Side-chain swaps in a nanobody designed against a DUF5666 protein

The target was a DUF5666 domain-containing protein from Planctomycetia.

Target sequence: MLRRTFALAAVAALVFAFNPIQAEDTKPGTHEGKVVKAEAGKLTMTDKDGKHEHTHTIPASAKVTCDGKECKVEDLKPGSSVKVVTEKKEDKVMVVRVEAKKAD

Starting nanobody, numbered sequentially along the chain: EVQLLESGGGEVQPGGSLRLSCAASGFTIDENSMSWYRQAPGKQREWVSTIFTSGFTNYAESVKGRFTISRDNAKNTLYLQMSSLRAEDTAVYYCARSVPRPYDYGSFTYELVWGQGTLVTVKP

Modelled complex:
Amino acid sequence: MLRRTFALAAVAALVFAFNPIQAEDTKPGTHEGKVVKAEAGKLTMTDKDGKHEHTHTIPASAKVTCDGKECKVEDLKPGSSVKVVTEKKEDKVMVVRVEAKKAD
Amino acid sequence: EVQLLESGGGEVQPGGSLRLSCAASGFTIDENSMSWYRQAPGKQREWVSTIFTSGFTNYAESVKGRFTISRDNAKNTLYLQMSSLRAEDTAVYYCARSVPRPYDYGSFTYELVWGQGTLVTVKP
Repeated sequence: MLRRTFALAAVAALVFAFNPIQAEDTKPGTHEGKVVKAEAGKLTMTDKDGKHEHTHTIPASAKVTCDGKECKVEDLKPGSSVKVVTEKKEDKVMVVRVEAKKAD
Repeated sequence: EVQLLESGGGEVQPGGSLRLSCAASGFTIDENSMSWYRQAPGKQREWVSTIFTSGFTNYAESVKGRFTISRDNAKNTLYLQMSSLRAEDTAVYYCARSVPRPYDYGSFTYELVWGQGTLVTVKP
């Protein structure tokens, strides 16, 4: 039964069921990382350890600064250090501030 | 069905090189953050490297300058080029797809989809 053992071993799809879902230093408020990519209304950034990425929706009401000066989220450059501040209002978490600095 | 299939492991002398491959199916590799992890005997699985959706890369300090993560989007395949291998690099190496969950900004929760692993042995 040589040909059958092959296919069964390959279906170890069960593996992804036990993968850890990690919430590192989770709290409303402040999220730091580096810019992966940015576009109007959206910022994708790394986690603090630079291992994973996630995307924030950036509402028009959010204050966005680059080196302390007002800028647009779509102008953020990949690799820049970024800090995203969120607030929980009722049952929603919203981005209220984005602060970016040039990567050095 | 999402699948990740690693290959390219084997035995190598210190200072040697290997290239690991991870063939992906069921999703498009360049639309996902992709990582390599490794697990040495008796240790917890540890992060090695990530290539982000933009193509930006990051590495664990212990492998920086020796390992290079890359991808071939036409082949839907992730790679890890390992050079200057050391005994402490002996481990089972896993390809992983990181699927962020967009539900909770106060929590950076991720679902990791793993491959089967490929063994790399660096002889003493």

All structures and effects on binding were computed rather than measured.

In round 1, the structural model indicated that Ser33→His greatly decreased binding. In the starting binder, Ser33 of CDR1 rested against target Glu53, whereas the variant could not be placed reliably on the target. The imidazole ring may have been too large for the space that serine occupied. The starting design remained the parent sequence.

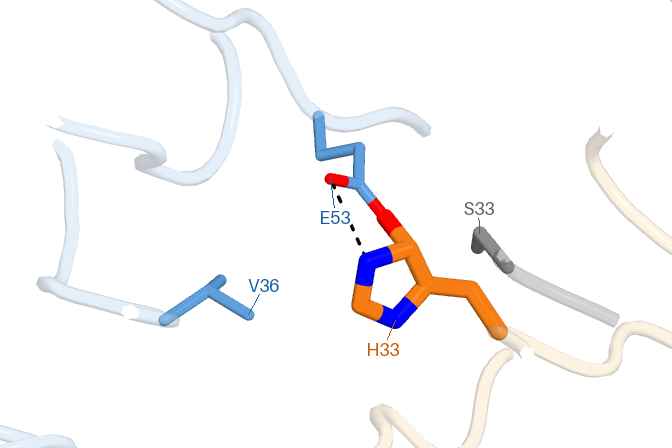
Ser33→His with target Val36 and Glu53, showing the old side chain in gray, the new one in orange and target residues in blue. Only one of the repeated predictions is pictured each time, with dashes for its possible hydrogen bonds; only those that persist from model to model count as bonds in the text.

For the binder in complex with the target, Thr53→Gln/Arg101→Tyr in round 2 was predicted to be strongly affinity-reducing. Binder Thr53, in CDR2, had packed against target Glu53 and hydrogen-bonded to it through both backbone and side chain, while Arg101 in CDR3 had no stable contact. No dependable complex emerged. The threonine swap was the likelier cause, although the two were not separated.

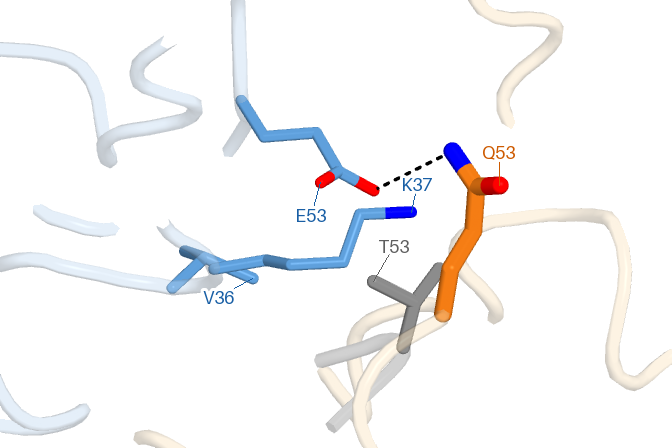
Thr53→Gln with target Val36, Lys37 and Glu53.

The round 3 variant, Thr53→Glu, had far lower computed affinity than the parent sequence, and its position on the target was uncertain. A carboxylate in place of the hydroxyl could not normally donate a hydrogen bond to target Glu53 and may also have repelled it.

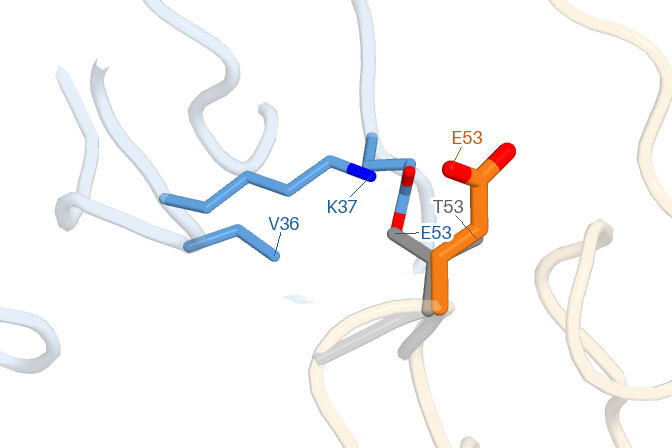
Thr53→Glu laid onto the parent's pose, with target Val36, Lys37 and Glu53.

As a result of Thr53→Arg/Arg101→Trp in round 4, predicted affinity fell steeply. Arginine could in principle have paired with target Glu53, yet no convincing binding mode was found. Although the accompanying CDR3 swap may have contributed, the result suggested that complementary charge on a long side chain was no substitute for threonine's close fit.

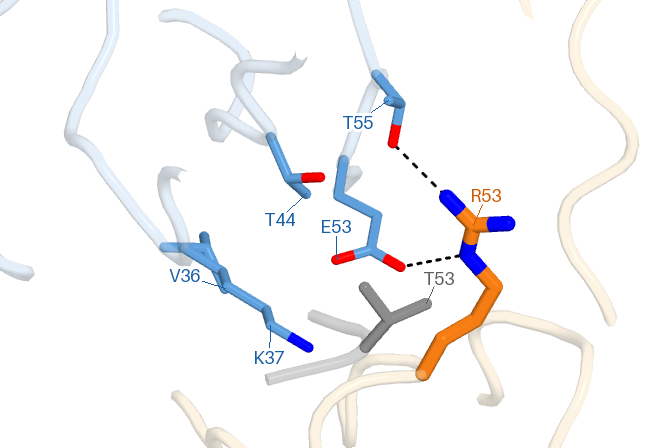
Thr53→Arg with target Val36, Lys37, Thr44, Glu53 and Thr55.

For Ser33→Gln/Phe108→His in round 5, the prediction was much weaker binding than the parent's. Binder Ser33 had lain against target Glu53, and Phe108 in CDR3 against target His31 and His54. The variant had no well-defined placement. Crowding at binder position 33 would have been consistent with round 1, but an effect of the more polar ring at 108 could not be excluded.

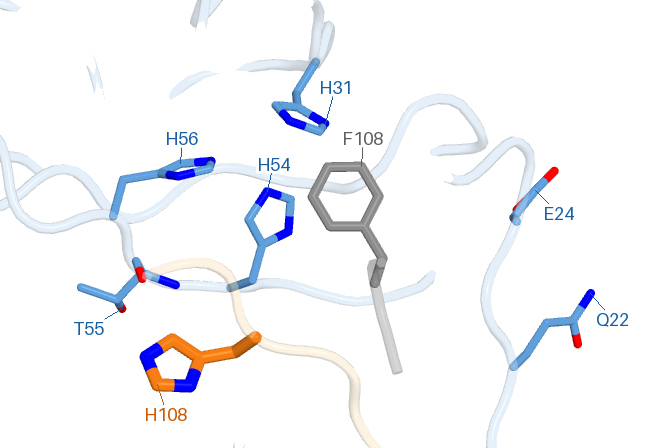
Phe108→His laid onto the parent's pose, with target Gln22, Glu24, His31, His54, Thr55 and His56.

When the binder took on Tyr105→Asp/Ser107→Asp/Phe108→Gly in round 6, its engagement with the target was expected to be impaired. Within CDR3, Tyr105 had packed against target Val93, which Asp105 only grazed, and position 107 had no stable partner before or after. Gly108 lost the phenylalanine's contacts with target His31 and His54, and the binder shifted. Removing both aromatic rings probably cost packing that nothing replaced.

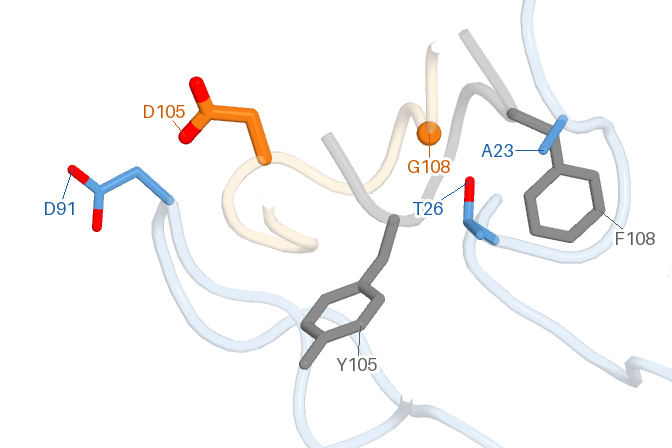
Tyr105→Asp and Phe108→Gly, with the old binder laid onto the new pose and target Ala23, Thr26 and Asp91 drawn.

According to the model, Phe52→Asn/Gly106→Pro in round 7 sharply decreased binding. Phe52 in CDR2 had spanned target Val36, Thr46, Lys51, His52 and Glu53, of which the smaller, polar asparagine retained only Glu53. In CDR3, position 106 exchanged glancing contacts with target Pro28 and His31 for equally faint ones with Lys27 and Gly29.

The binder moved, breaking the hydrogen bonds from its Thr50 and Asn58 to the target backbone at Lys51 and Gly50. Its Ser33 and Asn58 instead bonded to the backbone of target Lys51 and Asp49, respectively, and its Ser98 packed against target His52. Loss of the broad aromatic surface was the most plausible cause of the decline, although the proline was not tested alone.

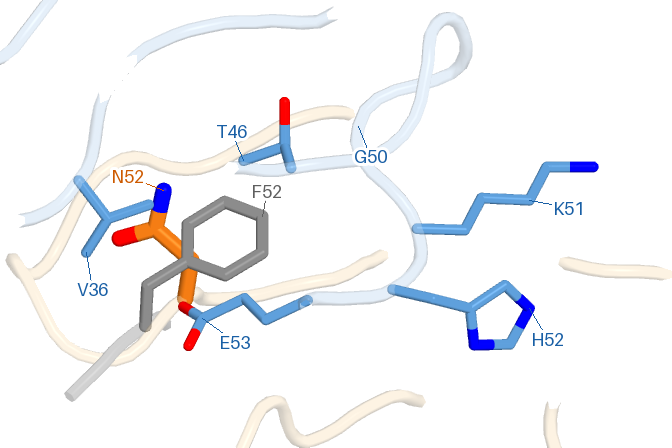
Phe52→Asn with target Val36, Thr46, Gly50, Lys51, His52 and Glu53.

In round 8, Asn58→Leu/Ser98→Gly/Ser107→Lys was computed to be a strongly affinity-reducing change. Asn58 in CDR2 had hydrogen-bonded to the backbone of target Gly50, and Ser98 in CDR3 to target His52, while binder Ser107 had no lasting contact. Neither leucine nor glycine can form side-chain hydrogen bonds, which may explain why no reliable complex was obtained, but the individual contributions were unresolved.

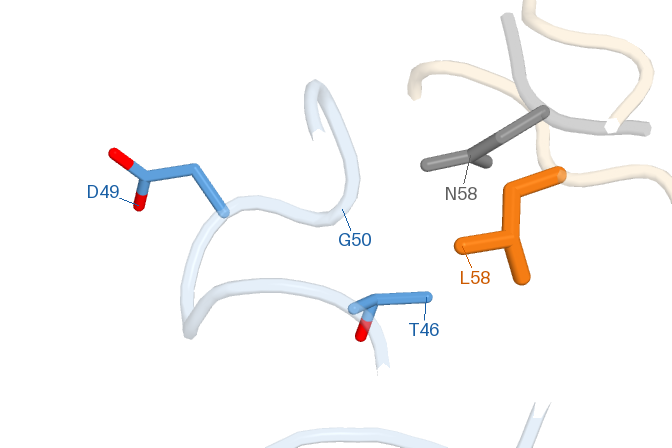
Asn58→Leu with target Thr46, Asp49 and Gly50.

Variant Thr53→Val, in round 9, showed greatly decreased predicted affinity relative to the parent sequence and lacked a clear binding mode. Valine is nearly the shape of threonine but has a methyl in place of the hydroxyl. Shape alone therefore appeared insufficient, pointing to the hydroxyl's bond with target Glu53, which every replacement at this binder position had removed.

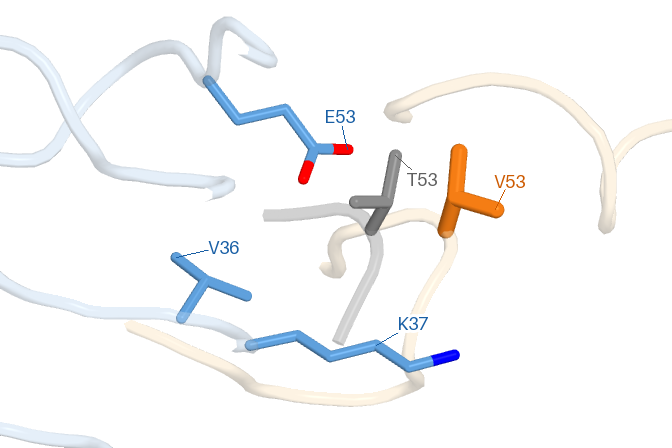
Thr53→Val with target Val36, Lys37 and Glu53.

As a result of Thr50→Lys in round 10, modelled affinity dropped sharply. Thr50 in CDR2 had packed against target Lys51 and hydrogen-bonded to its backbone. The variant could not be positioned with confidence, perhaps because a long, positive side chain fitted poorly beside that lysine. The parent sequence was still the starting design.

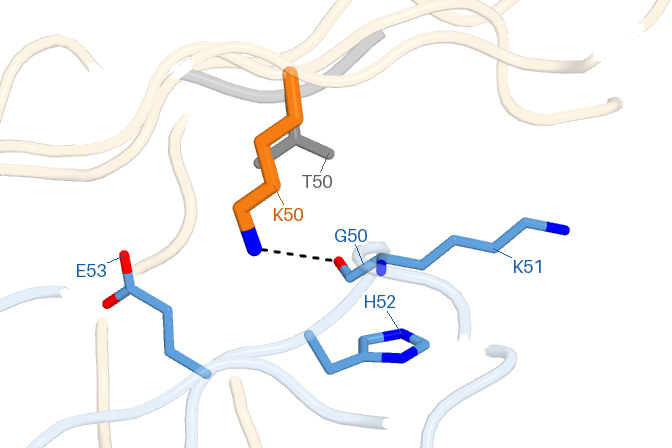
Thr50→Lys with target Gly50, Lys51, His52 and Glu53.

For Thr28→Pro/Tyr105→Asp/Ser107→Asp in round 11, the prediction was improved binding relative to the parent. The binder shifted, and Asp105 formed a salt bridge with target Lys88 in place of tyrosine's packing against target Val93. Binder Asp107 brushed target His31, binder Phe108 gained contact with target His56, and position 28 in CDR1 still had no stable partner.

The same aspartates had appeared in the less favorable round 6 variant, which lacked Phe108 and Pro28 and formed no such salt bridge. Their value thus seemed to depend on context, and no single swap could be credited. All three were carried forward in the new parent sequence.

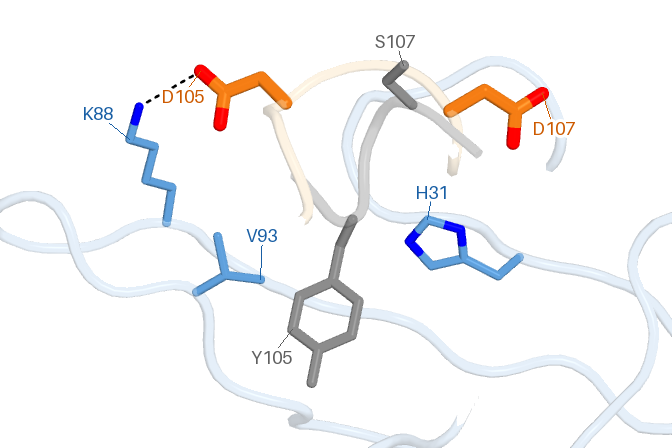
Tyr105→Asp and Ser107→Asp, with the old binder laid onto the new pose and target His31, Lys88 and Val93 drawn.

When this parent took on Ser33→Ile/Tyr110→Phe in round 12, its predicted engagement was severely impaired. Binder Ser33 had contacted target Glu53, while Tyr110 in CDR3 had packed against target His52 and hydrogen-bonded to target His54. Phenylalanine kept the ring without the hydroxyl, and isoleucine again enlarged position 33. Either change could have accounted for the absence of a well-defined complex.

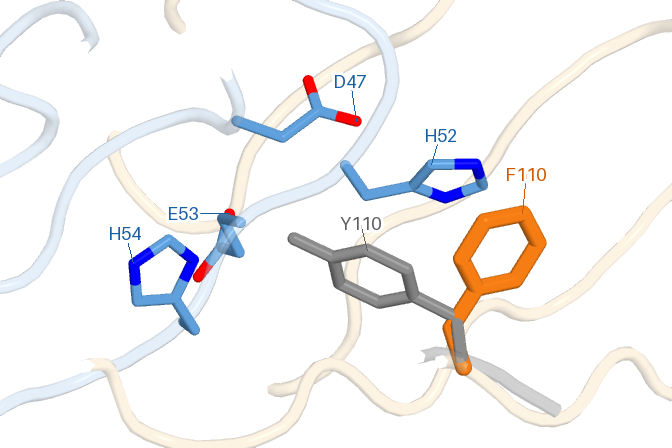
Tyr110→Phe laid onto the parent's pose, with target Asp47, His52, Glu53 and His54.

According to the structural model, Ser54→Phe/Asn58→Tyr in round 13 greatly decreased binding. Both CDR2 residues had hydrogen-bonded to the target backbone, Asn58 at Gly50 and Ser54 at Val36, against which it also packed. The variant's placement was unreliable. Such bonds require a close approach, which large aromatic rings at either position may have prevented.

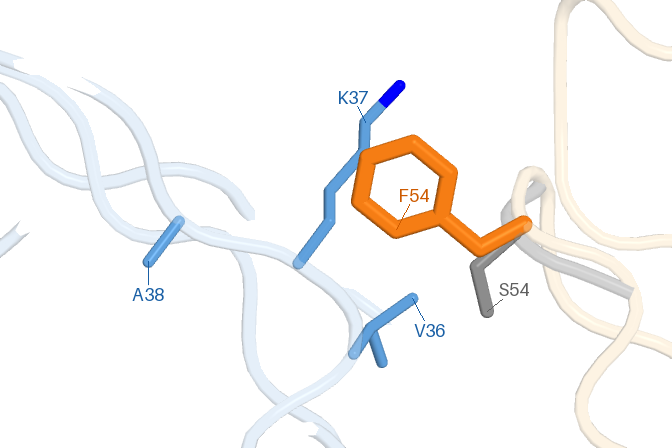
Ser54→Phe laid onto the parent's pose, with target Val36, Lys37 and Ala38.

In the modelled complex, the round 14 swap Tyr110→Ser was strongly affinity-reducing. Serine kept neither the packing against target His52 nor the hydrogen bond to target His54. As the binder repositioned, its Phe108 left target His54 and His56 for His52, and its Pro102 met target Ala23 and Glu24. This single swap suggested that a hydroxyl was of little use here without the reach and surface of the ring.

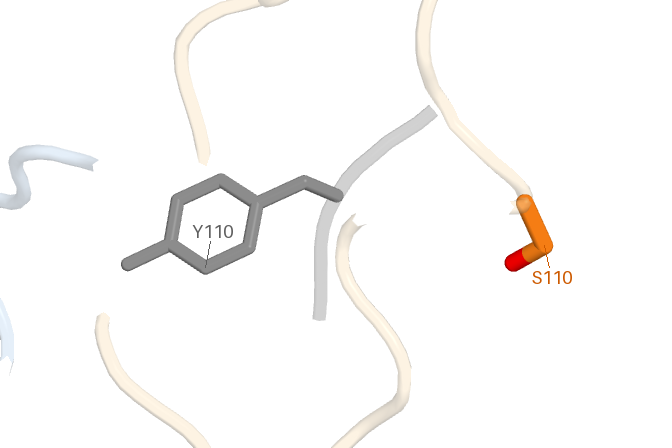
Tyr110→Ser, with the old binder laid onto the new pose and no target residue near enough to be drawn.

Variant Asp104→Pro/Phe108→Pro, in round 15, had higher predicted affinity than the parent sequence. In CDR3, Asp104 had lacked a stable contact, and Pro104 lightly touched target Val93. Pro108 kept the phenylalanine's packing against target His54 but gave up His31 and His56, while binder Pro100 also came to rest on His54.

These contacts did not readily explain the gain. Proline restricts the backbone, so one or both swaps may have stabilized a suitable loop shape. An aromatic ring at 108 was evidently dispensable in this setting, and both prolines entered the parent sequence.

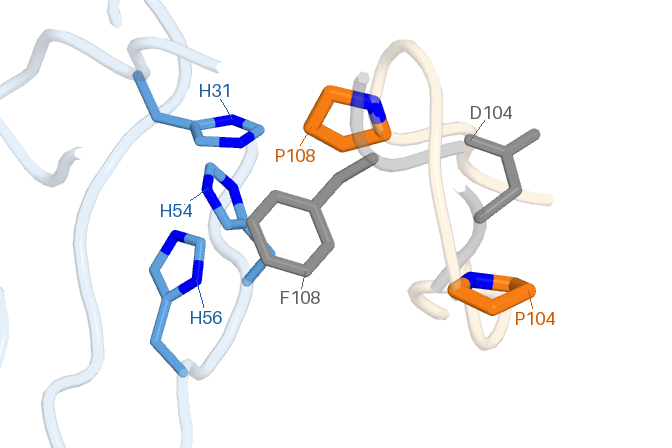
Phe108→Pro and Asp104→Pro with target His31, His54 and His56.

As a result of Asp107→Ser/Tyr110→Glu in round 16, computed affinity fell far below the parent's, with no credible binding mode. Binder Asp107 had held no stable contact, whereas Tyr110 had packed against target Asp47 and His52 and hydrogen-bonded to target His54. Losing the tyrosine was the likelier cause, as in round 14, possibly compounded by a negative charge near target Asp47.

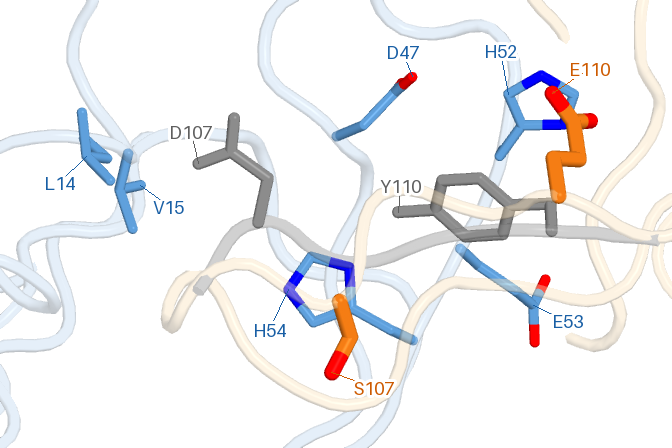
Tyr110→Glu and Asp107→Ser laid onto the parent's pose, with target Leu14, Val15, Asp47, His52, Glu53 and His54.

For Phe56→Met in round 17, the prediction was improved binding relative to the parent. Phe56 in CDR2 had lain against target Lys34 and Gly79, whereas methionine packed against target Val36, which binder Phe52 and Ser54 also contacted. The flexible, nonpolar chain probably fitted this hydrophobic spot better than the rigid ring. Binder Pro100 lost its contact with target His54, but the swap was retained.

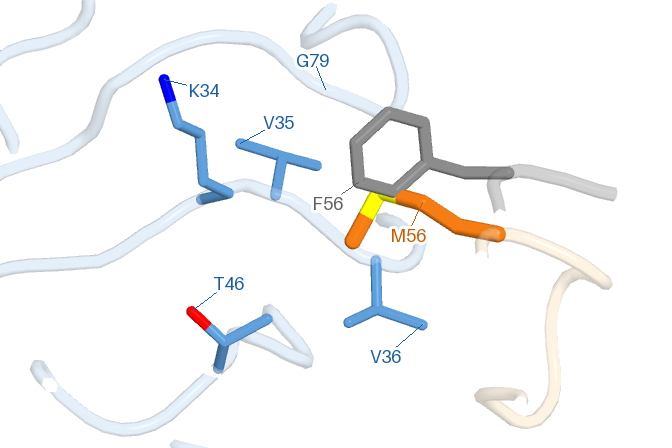
Phe56→Met with target Lys34, Val35, Val36, Thr46 and Gly79.

The best design overall combined Thr28→Pro/Phe56→Met/Asp104→Pro/Tyr105→Asp/Ser107→Asp/Phe108→Pro. It was predicted to bind far better than the starting design, and its interface was modelled with confidence.

Final sequence: EVQLLESGGGEVQPGGSLRLSCAASGFPIDENSMSWYRQAPGKQREWVSTIFTSGMTNYAESVKGRFTISRDNAKNTLYLQMSSLRAEDTAVYYCARSVPRPYPDGDPTYELVWGQGTLVTVKP

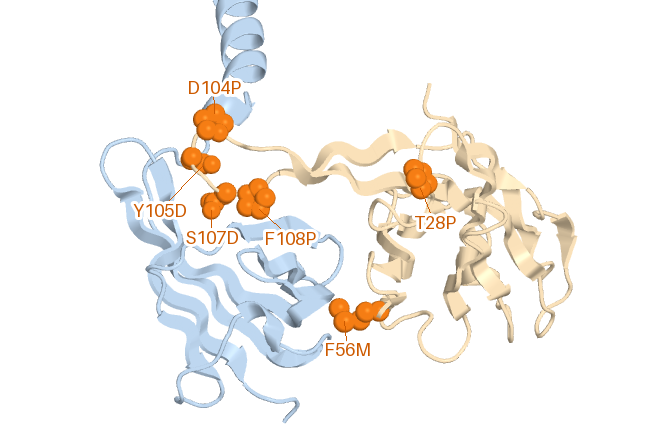
The whole final complex, with the target in pale blue, the binder in pale orange and side chains that differ from the start as orange spheres.

Taken together, the predictions favored a binder that gripped target Val36 and the loop and strand from target Gly50 to His54, chiefly through CDR2. On the binder, this called for a broad aromatic ring at 52 and a threonine at 53 to hydrogen-bond with target Glu53. Compact polar residues, Thr50, Ser54 and Asn58, bonded to the target backbone, and flexible, hydrophobic Met56 met target Val36. Alongside them, the binder's small Ser33 lay against target Glu53, and its framework Trp47, which was never varied, against target Lys51.

In CDR3, the predictions favored Tyr110, with its ring on target His52 and its hydroxyl toward target His54. Binder Ser98 and the unvaried Leu112 also contacted His52. The stretch from binder 104 to 108 was more adaptable, accepting prolines at its ends and aspartates at 105 and 107 in combination, although the salt bridge to target Lys88 was not among the final contacts.

The changes to avoid, on the evidence of single swaps, were histidine at binder position 33, lysine at 50, loss of the threonine hydroxyl at 53 and shortening of Tyr110. Combined swaps also argued, less directly, against other large residues at 33, bulky ones at 54 and 58, a small polar residue at 52, and glycine at 98 or 108.